Substitutions in a minibinder against [ribosomal protein bS18]-alanine N-acetyltransferase

The target is [ribosomal protein bS18]-alanine N-acetyltransferase from Pseudomonadota.

Target sequence: MRFIELEAKDLPHVQQIDKAANLTPWTLHNYQQSLEDPNHYLLGLVNDNDELIATCVYSLVMDEAEILQLVVDKNFQGNGYGYLLLKQVCNILSQTATQLFLEVRVGNTTAINLYHKLGFNIVGKRKNYYHVNGKYVDAILMAKTFLTFGDEE

Starting binder sequence: GLVAWLERIIRKIVRSGMTEDEKIETLRLRVRFQGRKNGLSDAERDALFERELPILKRRIREAQ

The two are predicted to dock like this:
């Protein structure tokens, strides 16, 4: 397993994985816009066969970060790869961010449990945030605070 | 500049609660992301990481 910086050549495959795995996938255009955004970062996880396992898009503006999209290939789900990728994102952000936010669909208990394991806590709720199968579904807002004591001189 | 940024980031990585392997991987990715923003090629970013890796390892050992 290794982490990679995603590039323009990767985006069609990233979008294919997203579309197959998510109820609310991003378009190729959404991924292209993120790659061009100076505040966005696109991280991938690949196995020893160079297969793309998981992808994460996150933002960092000043000291505040947000997970914008996190996807695990449906054929590799249930193996802890989402945790592994998000943990590496947290490792990166712990150096420059004070808070990391995300939204998750109510009822996505697998994702919510993963976020709790990484130290995220529920901080809010957004009514009718997602539109899934003709119905609106609430989002849970979660946040992780990074400890910065002892970093400064 | 990039040199000053590297010194600051290495200090923060060393002080973190991550394992040594996590520290190394975090530096590698931070160098790649920041190097791209500074216009460095793929090869230049890899070379920069290889130059900074021994420095990180030494400082990790000194902090123990």

All structures and binding effects described here are inferred by computation rather than observed in experiments.

The first trial makes I9V, K12E and K37Q in the starting binder, which is the initial template. In helix 1, I9 has no stable contact and K12 hydrogen-bonds to the backbone of target Q95; in helix 2, K37 bonds to the backbone of target P38 and lies against Y41. The predicted verdict on the trio is reduced binding. The variant cannot be placed reliably on the target. Losing the lysine contacts may be responsible, but the substitutions cannot be separated.

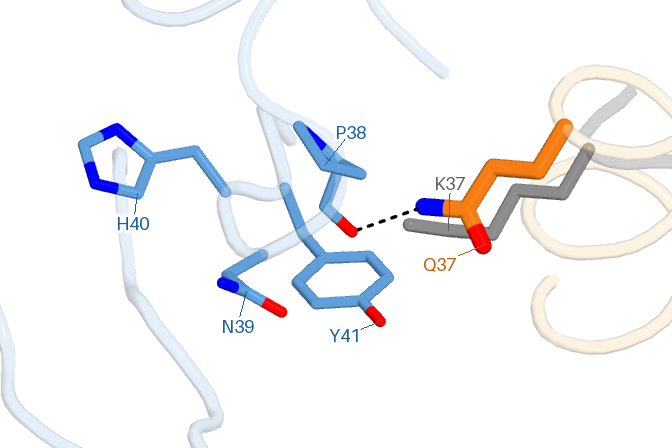
K37Q near target P38, N39, H40 and Y41, with the old side chain gray, the new one orange and target residues blue. In every panel, a dashed line is a polar contact in that particular model; the description keeps to bonds found in a majority of the models.

The next trial, E25N, changes a helix 2 glutamate that rests against target F3. Where this substitution is made, the binder's predicted affinity slips. No dependable binding mode emerges. Asparagine is shorter and less favorable in helices, so it may cover the aromatic ring poorly or weaken helix 2.

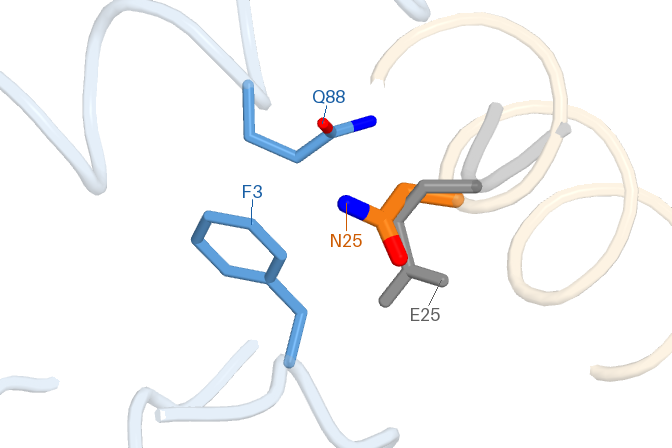
E25N near target F3 and Q88.

R30K replaces a helix 2 arginine that lies against target I92. With R30K, the binder is predicted to bind the target more avidly. The lysine hydrogen-bonds to the I92 backbone and contacts Q95, suggesting that its smaller tip reaches the carbonyl more easily. This variant becomes the template.

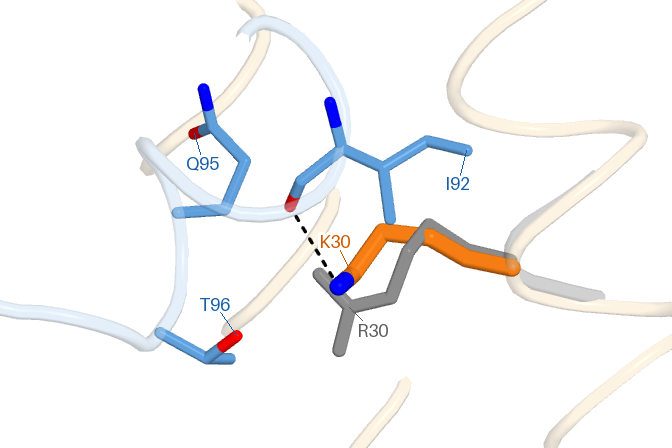
R30K near target I92, Q95 and T96.

R15A shortens a helix 1 residue that only grazes target F149 and G150. The computed verdict is essentially unchanged binding. Alanine still brushes F149, and the arginine apparently adds little at this edge. The template keeps R15.

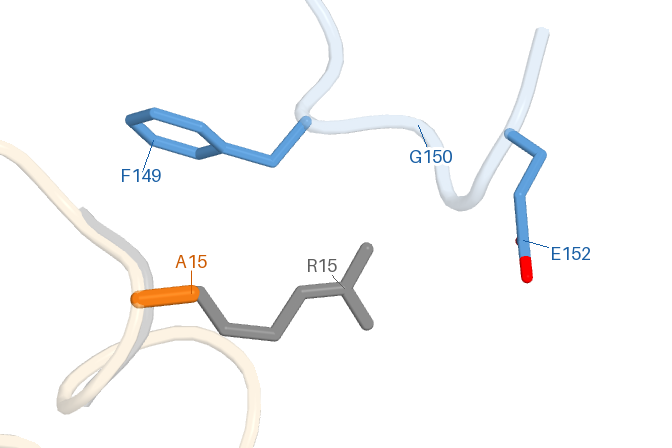
R15A near target F149, G150 and E152.

The following trial combines W5F, K30H and F33L. W5, in helix 1, has no lasting contact, K30 engages target I92 and Q95, and F33, in helix 2, lies against target E5, Y41, L42 and L43. Where all three are made, predicted affinity climbs sharply. F5 now meets target T96, H30 keeps the backbone bond while resting against both I92 and Q95, and L33 retains only E5 and Y41. Binder I9 gains contact with Q95 and binder K37 bonds to the backbone of target D37, although binder R32 loses salt bridges to target E5 and E7. The smaller side chains may let both helices settle closer, but no single substitution can be credited. All three enter the template.

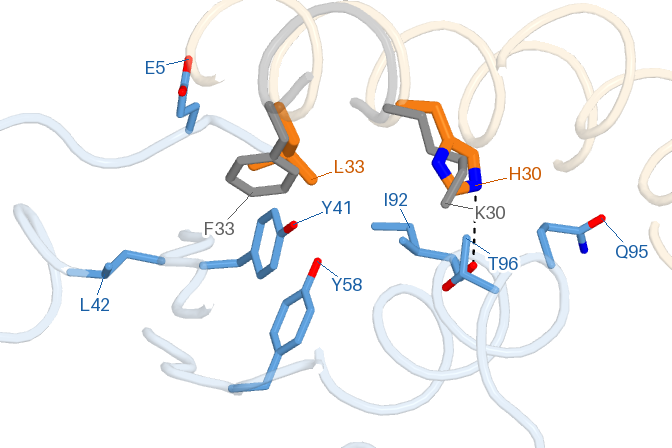
F33L and K30H near target E5, Y41, L42, Y58, I92, Q95 and T96.

F5M, E22F and E25K alter the binder's contact with target T96, its helix 2 salt bridge to K87 and its contact with F3, respectively. With these, the binder is expected to bind far less avidly. Its position on the target becomes uncertain. Phenylalanine cannot pair with K87, and removing two acids may make this stretch too positive, though F5M could also contribute.

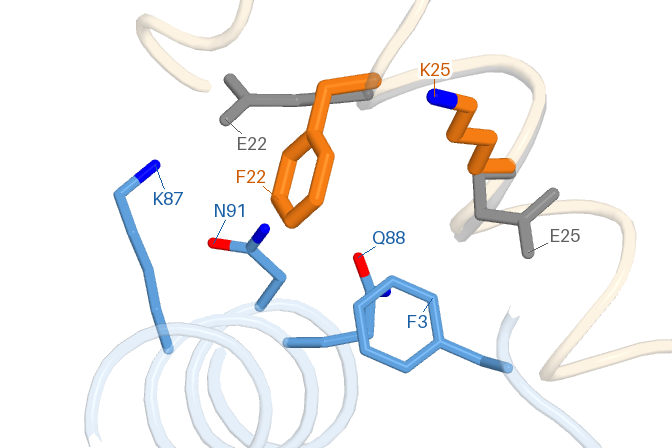
E22F and E25K, overlaid on the template's pose, near target F3, K87, Q88 and N91.

M18L changes the loop residue after helix 1, which leans on target N91. The predicted verdict is binding much as before. Leucine keeps that contact, so either nonpolar side chain seems adequate. Binder H30 trades its nonpolar contact with target Q95 for a hydrogen bond, while binder I13 loses its backbone bond to Q95. The template retains M18.

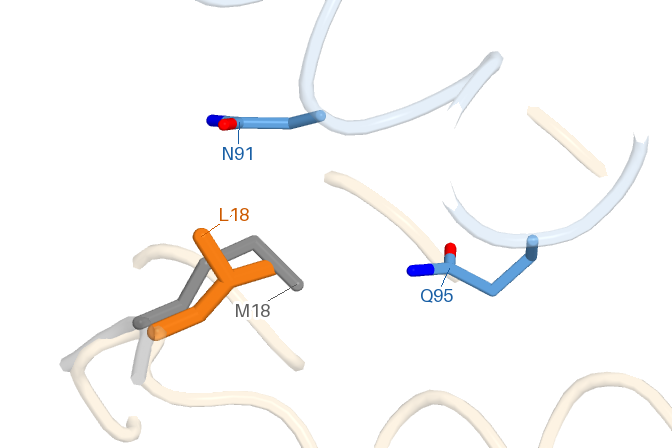
M18L near target N91 and Q95.

The next trial makes F5H, E25M and H30M. F5 touches target T96, E25 touches F3, and H30 contacts I92 and Q95 while bonding to the I92 backbone. Where these are made, modelled affinity slips. M25 and M30 preserve the nonpolar contacts, but methionine's side chain cannot donate the hydrogen bond. H5 leaves T96 and binder I9 leaves Q95, losses that a restored salt bridge from binder R32 to target E5 apparently does not offset.

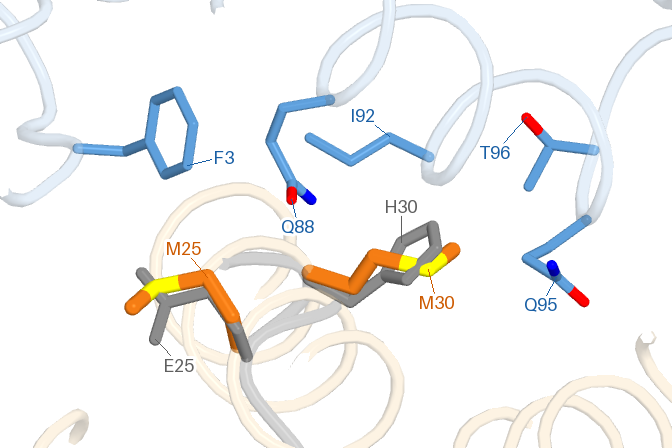
H30M and E25M near target F3, Q88, I92, Q95 and T96.

L33A, Q34I and R45K follow. L33 lies against target E5 and Y41, neighboring Q34 skims Y41, and R45, in helix 3, forms a salt bridge with E5. With this set, the binder is predicted to bind much less avidly. No reliable complex is obtained. Alanine probably leaves a gap beside Y41, although its effect is not isolated.

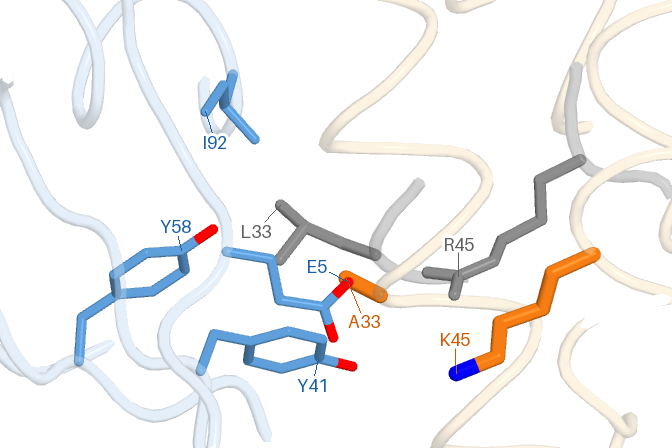
L33A and R45K near target E5, Y41, Y58 and I92.

F5R, I9V and Q34Y change residues that contact target T96, contact Q95 and skim Y41, respectively. The computed verdict is greatly reduced binding. Y34 lies against target Y41 and L60, but R5 and V9 make only glancing contacts. Binder H30 loses its contact with Q95, and binder K37 its bond to the target P38 backbone. A looser helix 1 plausibly outweighs whatever the tyrosine adds.

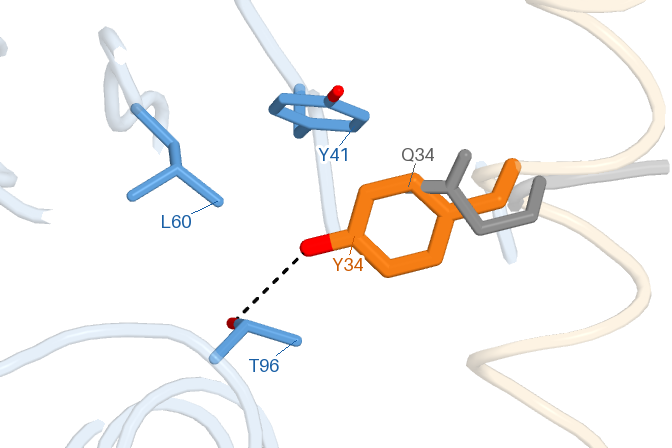
Q34Y near target Y41, L60 and T96.

E22M, L29I and R36N all fall in helix 2. E22 pairs with target K87, L29 sits among F3, L43, Q88 and I92, and R36 contacts E5 and forms a salt bridge with it. Where these are made, predicted affinity falls steeply. The model finds no convincing placement. Two ion pairs become impossible, and isoleucine's branching near the backbone may fit the pocket poorly; any of these could matter.

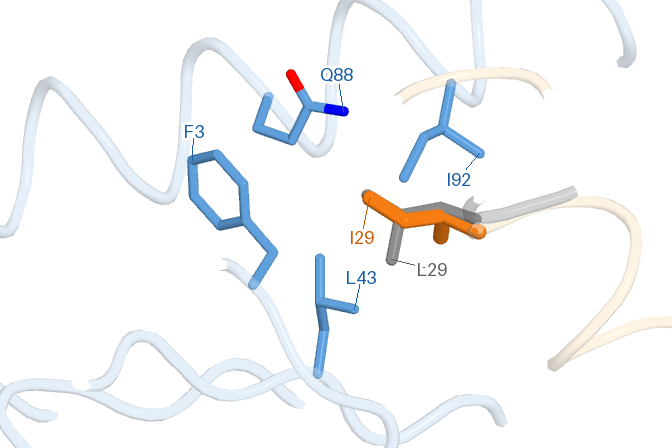
L29I near target F3, L43, Q88 and I92.

M18L and R45K are then combined, at the residues that contact target N91 and pair with target E5. With both, the binder is predicted to bind more avidly. Each keeps its partner. Binder R32 now contacts and pairs with E5, while binder R36 loses its bridge, and the shifts around Q95 seen with M18L recur. Since M18L alone is neutral, R45K probably helps, by itself or with the leucine, perhaps by rearranging the charges around E5. Both join the template.

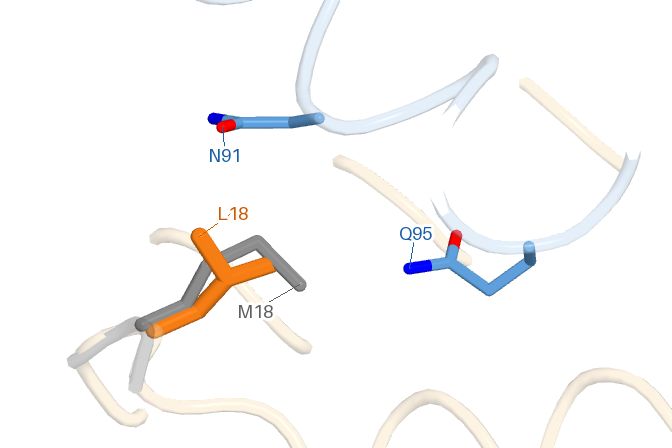
M18L near target N91 and Q95.

The next trial makes L18Y, L33W and D42K. L18 touches target N91, L33 touches Y41, and D42, in helix 3, sits near the like charges of target E5 and E7. The predicted verdict is severely reduced binding. The variant has no well-defined position on the target. The large rings may crowd the interface, masking any benefit from the charge reversal.

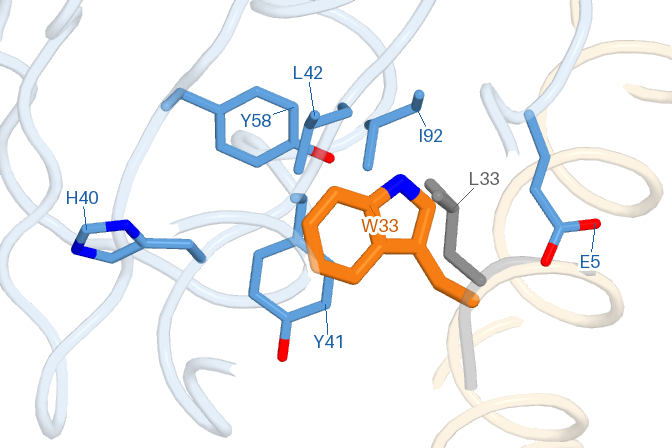
L33W, overlaid on the template's pose, near target E5, H40, Y41, L42, Y58 and I92.

I9S replaces the helix 1 isoleucine lying against target Q95. Where it is made, computed affinity drops markedly. Serine hardly reaches Q95, and binder H30 loses its hydrogen bond to that residue, though binder I13 regains its backbone bond. A substantial nonpolar side chain seems necessary here, perhaps also to support the binder's fold, which agrees with the poorer results of both I9V combinations.

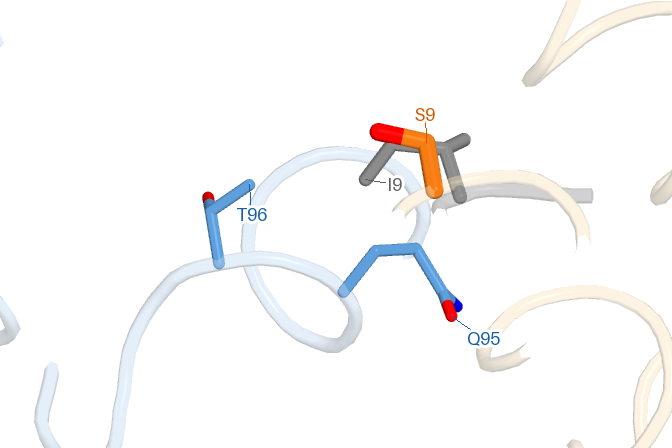
I9S near target Q95 and T96.

L29F and D42K change the leucine enclosed by target F3, L43, Q88 and I92 and the aspartate near target E5 and E7. With this pair, the binder is expected to bind far less avidly. It cannot be positioned with any certainty. Phenylalanine may overfill the pocket, but D42K appears in two unfavorable combinations and could itself be harmful.

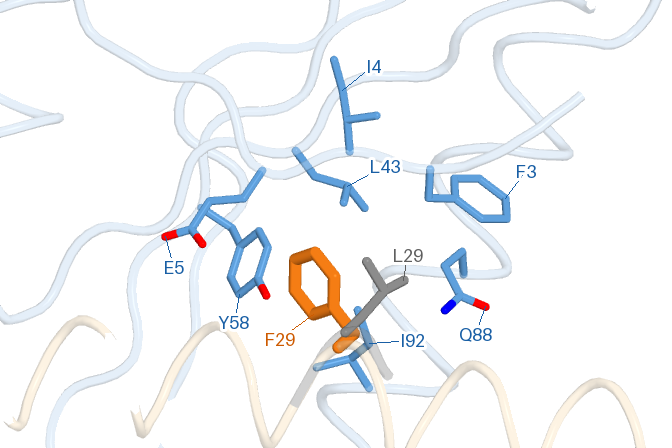
L29F near target F3, E5, L43, Y58, Q88 and I92.

I13T and K37F are tried together. I13, in helix 1, rests against target Q95, while K37 bonds to the backbones of target D37 and H40 and contacts P38 and Y41. The modelled verdict is strongly reduced binding. No trustworthy binding mode remains. Phenylalanine cannot supply the lysine's hydrogen bonds and threonine offers less nonpolar surface, so either may be responsible.

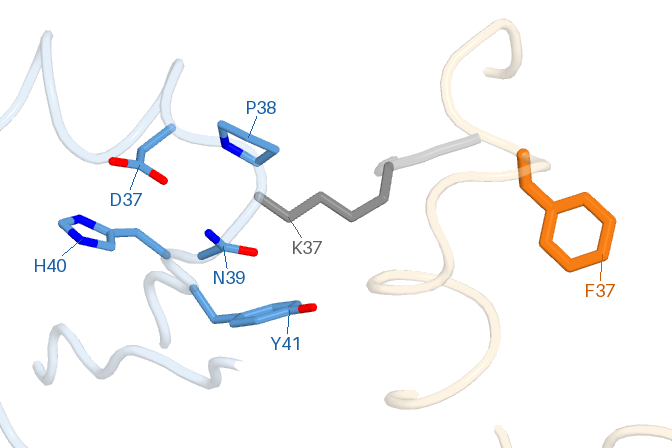
K37F, overlaid on the template's pose, near target D37, P38, N39, H40 and Y41.

The best design carries W5F, M18L, K30H, F33L and R45K. It has a confidently modelled interface and is predicted to bind far better than the starting binder.

Final binder sequence: GLVAFLERIIRKIVRSGLTEDEKIETLRLHVRLQGRKNGLSDAEKDALFERELPILKRRIREAQ

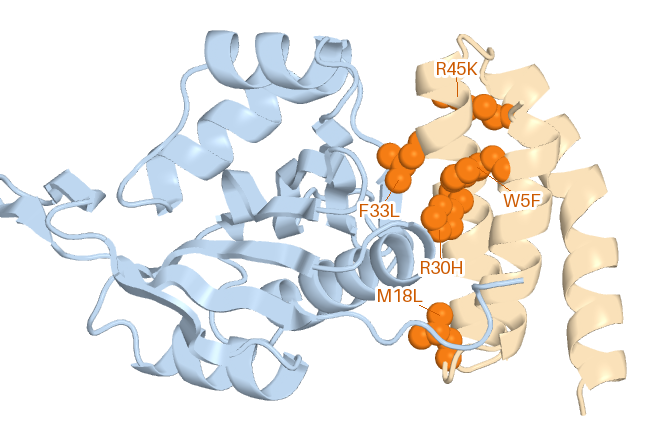
The final complex, with the target pale blue, the binder pale orange and side chains that differ from the start as orange spheres.

The predictions favor a binder with closely fitted nonpolar side chains: leucine at 29 among target F3, L43, Q88 and I92, leucine at 33 against Y41, and F5, I9 and I13 against target T96 and Q95. Position 30 suits a compact hydrogen-bond donor, such as histidine, facing the I92 backbone. Around this center, they favor keeping binder E22 opposite target K87, E25 against F3, K37 at the D37–Y41 stretch, and the basic R32 and K45 beside E5. Position 18 accepts methionine or leucine, and position 15 tolerates alanine.

The clearest substitutions to avoid are serine at 9 and asparagine at 25. The predictions also disfavor reshaping L29, placing alanine or tryptophan at 33, removing the charge at 22 or 37, and reversing it at 42, although that evidence comes only from combined substitutions.